The starting design is a 69-residue minibinder with two helices joined by a loop, and the modelling finds no convincing way to seat it on its target, the Fe2+/Zn2+ uptake regulation protein.

Target sequence: MDWNRLGPREKELLAILRRSEQSLTSREVQRELREDGVDVVYSTVSATLDRLVEKRLVDRTEEMQRGSPRYRHTFAADQYAGELLDSIVEDVSEVLGTDGLTGLVRRAEAMGGDEQSNEHNPTNTKA

Starting binder: SLAERRIAGLRRFRRRFRANTMALPGIRAGLTGDPEKLAKFVESLNEFVDDQVEEKIREERERERRGEQ

The predicted pose of the binder on its target:
Amino acid sequence: MDWNRLGPREKELLAILRRSEQSLTSREVQRELREDGVDVVYSTVSATLDRLVEKRLVDRTEEMQRGSPRYRHTFAADQYAGELLDSIVEDVSEVLGTDGLTGLVRRAEAMGGDEQSNEHNPTNTKA
Amino acid sequence: SLAERRIAGLRRFRRRFRANTMALPGIRAGLTGDPEKLAKFVESLNEFVDDQVEEKIREERERERRGEQ
């Protein structure tokens, strides 16, 4: 349930963390929101990040800099996407059976242009 | 009836599948540079699932009409 529903604030924070190539503290996230024109109080940013960590969309690490702990946040949607895909596959298999799952896989393969245009296939060397 | 429960289950699955797959483009907007292509792919998946669900619903209604279980 929680994994399938992202509120507008959660999406905004995820976008900030995704575009950032470094981990961010809650105050740095708040600063990025303000630069985007979104004025959000710190407590809301902190609570939203806590929810995203609970949903496993954000990874929180404790940074110990000479005995002073700080929390930094990174985008972790790979884990969420993986879990969401697992749930989708399981549901399709249960409800539509193997035929439904095969149809899903074929459509995923058709979207993957690398398989169609990837000339790693040796036959392109005209053997 | 059994058919009604089965059809309700198919409809719940369809709603859940749509909700789950519609979340993917939002997540991927932060990962890759082409969320529009992913959104079109998700639409294609949902069209496929809708067709499969509607076919199964028709089969359940036909089965019920014939008095089968």

Every verdict on binding here, like every structure, comes from a computed interface rather than a measurement. Each variant makes one substitution in the parent, meaning the best design so far, and is compared with it.

What does G30Y, in the binder's first helix, do?

Prediction: The modelled interface is essentially unchanged. Neither the glycine nor the tyrosine version settles into a reliable pose, so there are no contacts to compare. The starting design remains the parent.

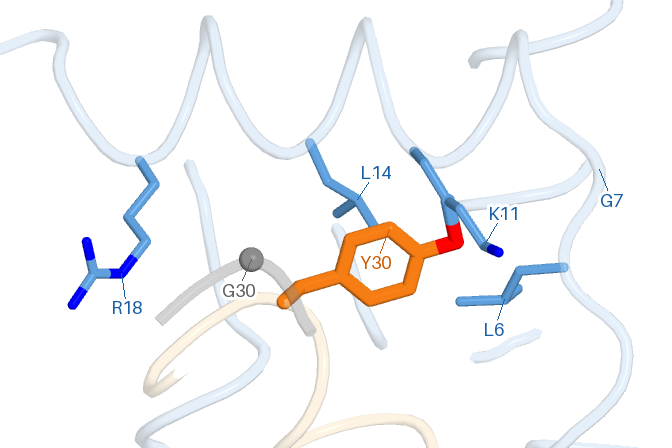
G30Y near target L6, K11, L14 and R18, with the old side chain in gray, the new one in orange and target residues in blue. These views use one predicted model apiece and draw its polar contacts as dashes; some don't hold up in repeat predictions, and the text doesn't count them.

How about T32V, in the binder's loop?

Prediction: Expected binding stays about level. Valine replaces threonine's hydroxyl with a methyl group, but the binder's placement is still uncertain, and the substitution is set aside.

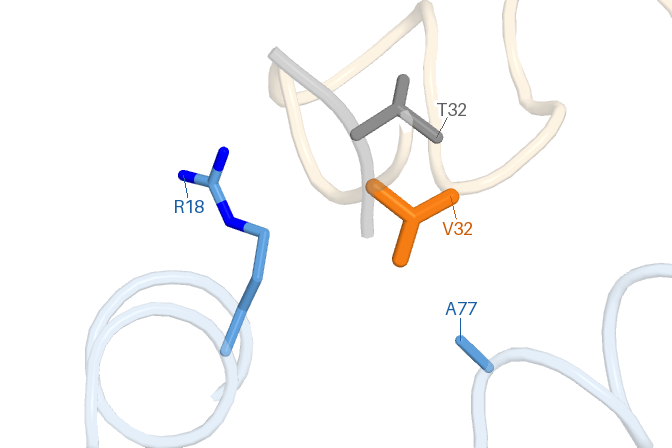
T32V with target R18 and A77.

What happens with F48Y, in the second helix?

Prediction: The modelled interface improves, and the binder now takes up a well-defined position. Y48 hydrogen-bonds to the backbone of target G100 and rests against G103 and L104. Glycines leave a helix's backbone exposed, so tyrosine's added hydroxyl plausibly finds an anchor that phenylalanine cannot use. F48Y is carried forward.

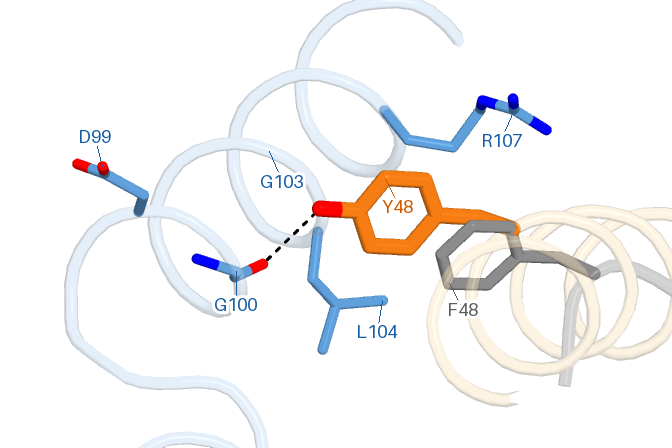
F48Y with target D99, G100, G103, L104 and R107.

How does F13L, in the first helix, compare?

Prediction: This substitution is expected to diminish binding. The parent's F13 lies across target D91, V92, V95 and L96, whereas the leucine variant has no dependable pose. Leucine is also hydrophobic, but it may be too small to cover this mostly nonpolar patch. F13 stays.

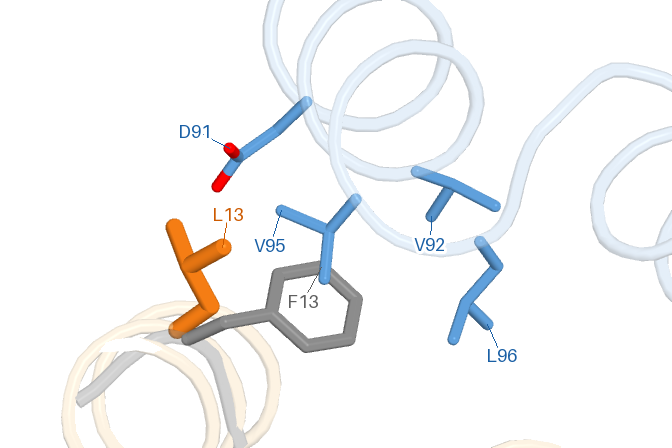
F13L laid onto the parent's pose, beside target D91, V92, V95 and L96.

What does L45R do in the second helix?

Prediction: The modelled interface deteriorates sharply. L45 nestles against target L104, R107 and A108, and with arginine the binder can no longer be placed reliably. A long, positive side chain probably suits neither the nonpolar surface nor the like charge of R107. The parent keeps its leucine.

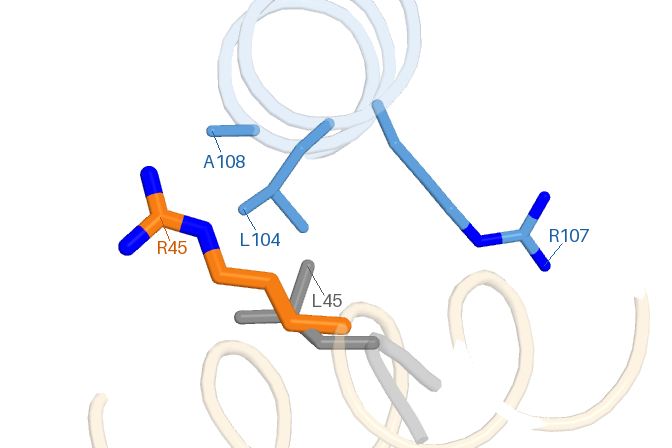
L45R with target L104, R107 and A108.

And R16M, in the first helix?

Prediction: Computed binding diminishes. R16 forms a salt bridge with target D91, which uncharged methionine cannot do, and the variant lacks a clear pose. The charge pair likely helps hold the helix in register, and R16 is retained.

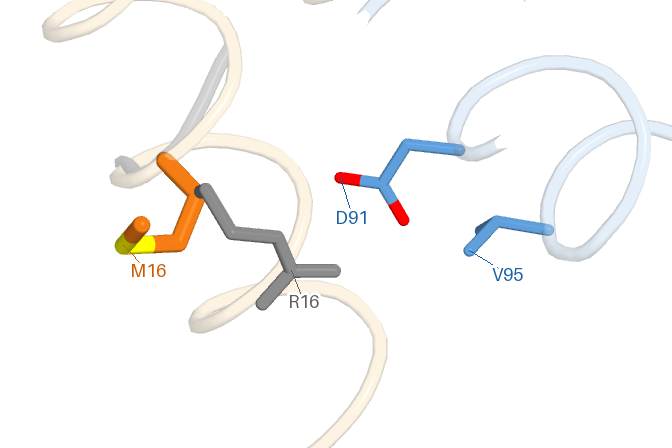
R16M overlaid on the parent's pose, with target D91 and V95.

What comes of G30W, in the first helix?

Prediction: The modelled interface deteriorates. G30 has no persistent contact with the target, so no lost interaction of its own explains why the pose becomes uncertain with tryptophan. There may be too little room for a large ring. Tyrosine made no difference here, but its parent had no settled pose to lose. G30W is dropped.

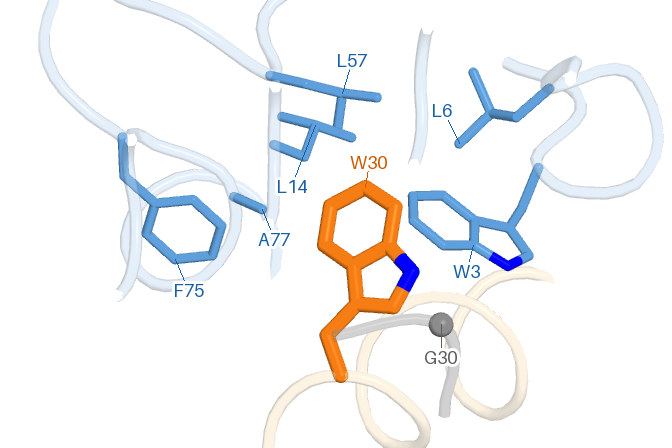
G30W laid onto the parent's pose, among target W3, L6, L14, L57, F75 and A77.

What about G26Y, one helical turn earlier?

Prediction: Tyrosine is predicted to diminish binding. G26 only grazes target W3, and the variant finds no trustworthy placement. The ring may crowd the target's N-terminal segment, though so faint a contact offers little evidence. Glycine remains.

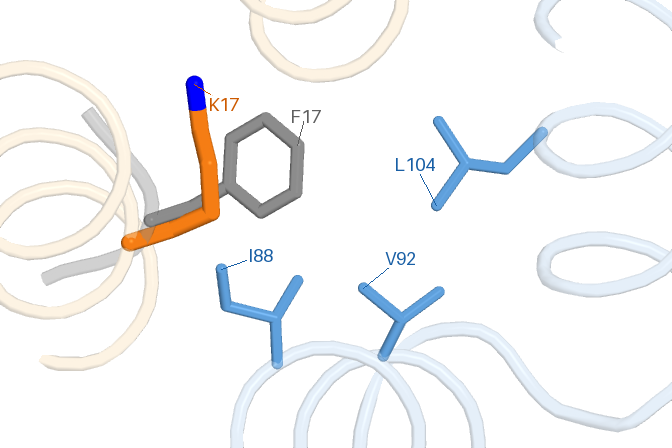
G26Y superimposed on the parent's pose, beside target residues M1 through L6.

How does the binder respond to F17K, in the first helix?

Prediction: Its modelled interface deteriorates. F17 sits against target I88, V92 and L104, an entirely hydrophobic cluster, and with lysine the pose is in doubt. Burying a charge there without a partner is probably costly. The parent is unchanged.

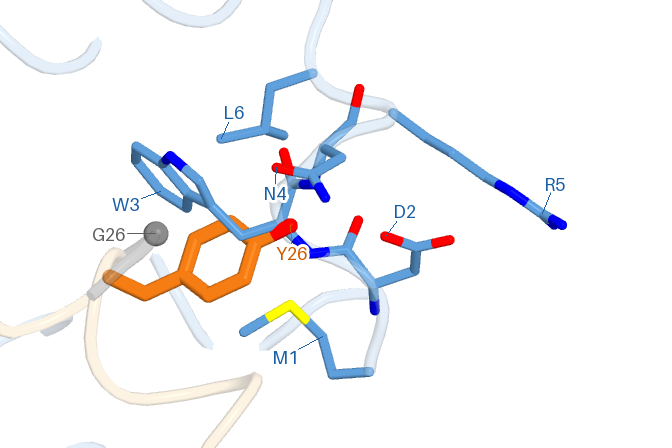
F17K laid onto the parent's pose, with target I88, V92 and L104.

What is the effect of G30P, late in the first helix?

Prediction: Proline is expected to boost binding. Neither it nor the glycine holds a consistent target contact at this stage, but the pose shifts, and binder L31 loses touch with target F75. The contacts do not explain the gain. Proline restricts the backbone and may shape the end of the helix without the bulk of tyrosine or tryptophan. G30P joins F48Y in the parent.

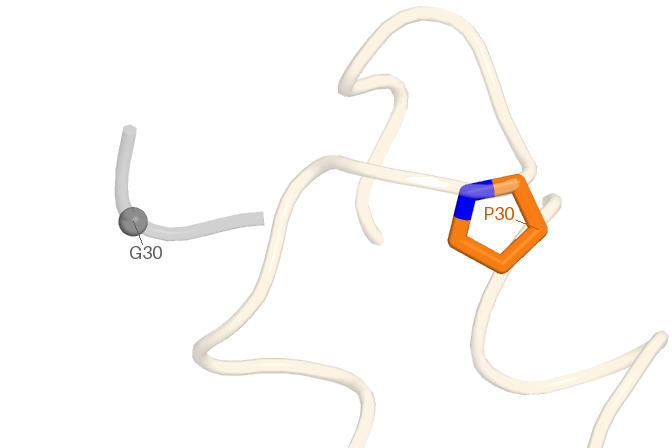
G30P with the old binder laid onto the new pose and no target residue near enough to draw.

What follows from K56E, in the second helix?

Prediction: Expected binding diminishes greatly. K56 leans on target L96, while the glutamate variant has no credible pose. Lysine's long hydrocarbon stem may suit leucine better than the shorter glutamate does. Reversing the charge could also matter near acidic target residues, although K56 shows no salt bridge to the target. Lysine is kept.

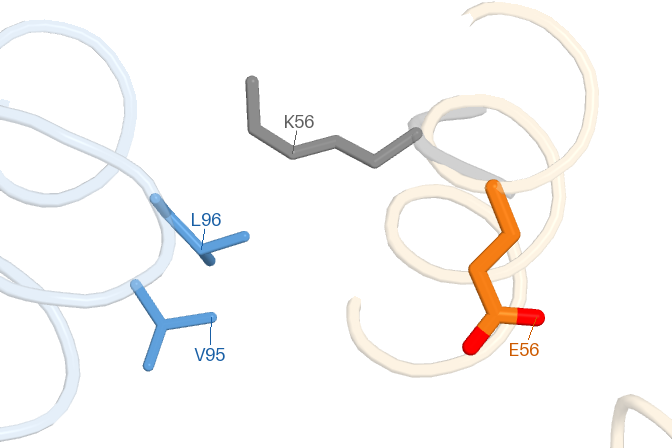
K56E overlaid on the parent's pose, next to target V95 and L96.

How does P25F, in the first helix, fare?

Prediction: The modelled interface improves. Where proline makes no lasting contact, F25 packs against target M1 and W3. Its neighbours engage too: binder M22 meets target M1, A23 meets L84, and L24 meets A81. The ring supplies nonpolar surface, and removing proline may also let this stretch of helix sit more snugly. P25F is carried forward.

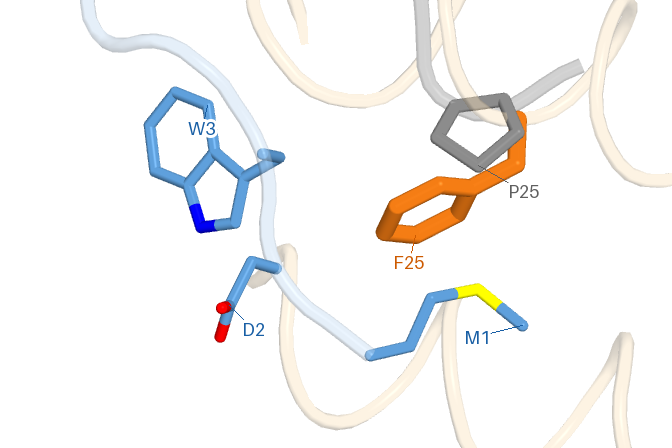
P25F with the old binder laid onto the new pose, beside target M1, D2 and W3.

What does A23Y do in the same helix?

Prediction: It diminishes computed binding. Tyrosine keeps alanine's contact with target L84 and also reaches W3, but binder A29 and P35 both lose W3, and binder I27 moves from target R56 to L57. The larger ring seems to gain its contact at the expense of the surrounding fit. A23 stays.

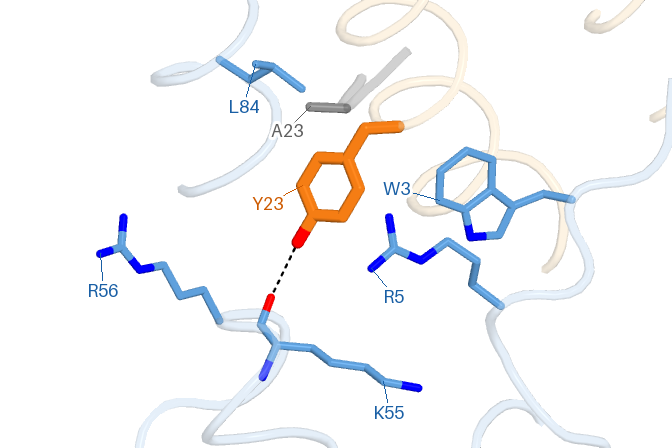
A23Y with target W3, R5, K55, R56 and L84.

What happens with F17L, also in the first helix?

Prediction: Leucine is predicted to boost binding. It holds on to target I88 and V92 but gives up L104. Meanwhile binder T21 gains I88, and binder L45 loses R107 and A108. Taken with F17K, this suggests that the site wants a hydrophobic residue, and that a smaller one lets the helix settle closer to I88. F17L enters the parent.

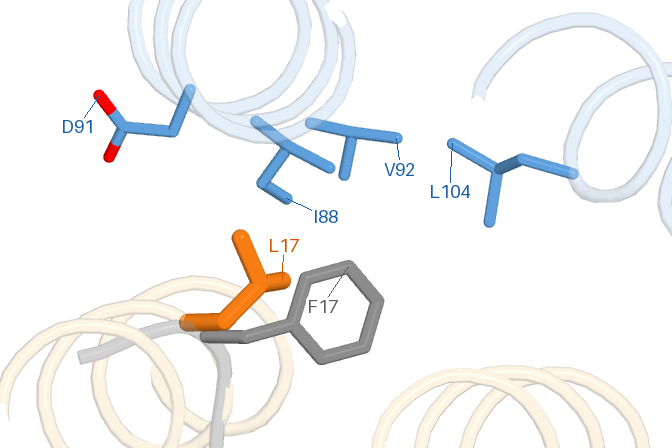
F17L with target I88, D91, V92 and L104.

And N20W, one turn further along?

Prediction: The modelled interface deteriorates badly. N20 touches target L84 and I88, and tryptophan extends that reach to S87 and D91. However, binder T21 loses I88, while M22 and F25 both lose target M1. The bulky indole probably props the helix away from its other partners, and N20 is retained.

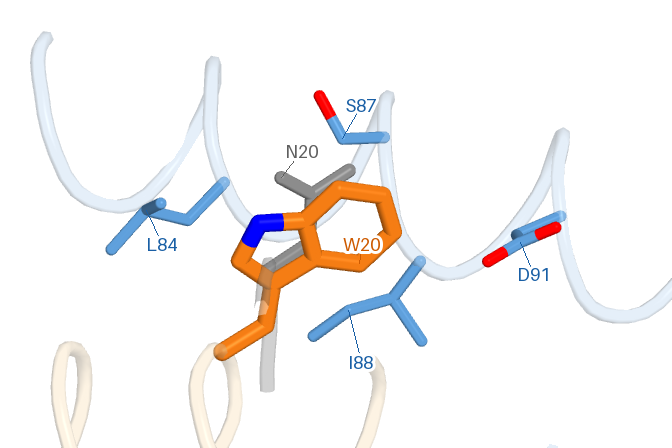
N20W with target L84, S87, I88 and D91.

How does F41W, in the second helix, compare?

Prediction: Expected binding diminishes steeply. Tryptophan preserves phenylalanine's packing against target A108 and M111 and adds a hydrogen bond to the A108 backbone, while binder L45 regains A108. Elsewhere, binder L31 loses target F75, a contact the parent has recovered, and binder E43 loses M1. The larger ring may tilt the binder enough to outweigh the local gains. F41 stays.

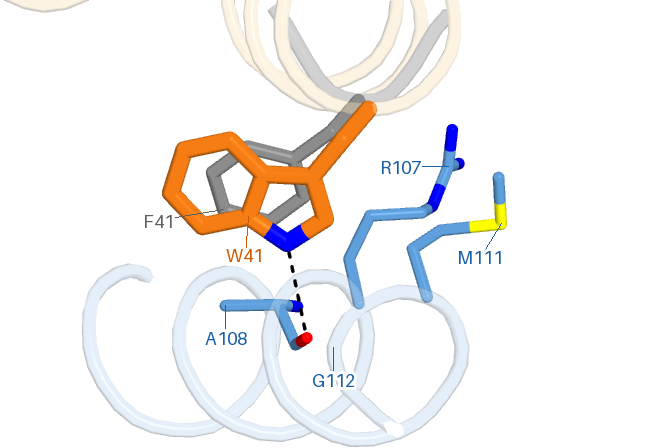
F41W with target R107, A108, M111 and G112.

The best design overall combines F17L, P25F, G30P and F48Y. Its interface is predicted with confidence and ranks far above that of the start.

Final binder: SLAERRIAGLRRFRRRLRANTMALFGIRAPLTGDPEKLAKFVESLNEYVDDQVEEKIREERERERRGEQ

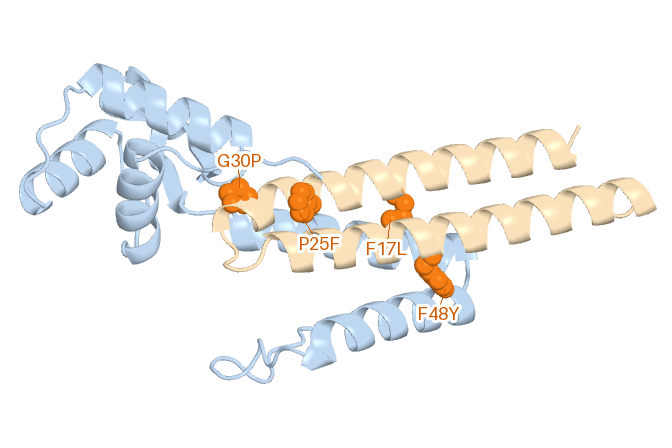
The whole final complex, with the target in pale blue, the binder in pale orange and the side chains changed by F17L, P25F, G30P and F48Y as orange spheres.

So what does this target want from a binder? The predictions favor well-fitted nonpolar cover for its helical surface from L84 to M111. On the binder's first helix, that means phenylalanine over leucine at 13 and leucine over phenylalanine at 17. On the second, it means F41 against target A108 and M111, L45 against L104, and the long K56 against L96. Polar anchors accompany this packing, with binder R16 pairing with target D91 and Y48 hydrogen-bonding to the G100 backbone.

Near the target's N-terminus, the predictions favor phenylalanine at binder position 25, against M1 and W3, and proline at 30, which in the final complex touches W3 and L6. They argue against placing a positive charge at 17 or 45, removing the one at 16 or reversing the one at 56. They also disfavor large aromatic rings at 20, 23 and 26, and tryptophan at 30 or 41. A bigger side chain can touch more of the target and still diminish predicted binding, so its effect on the rest of the interface deserves as much attention as its own contacts.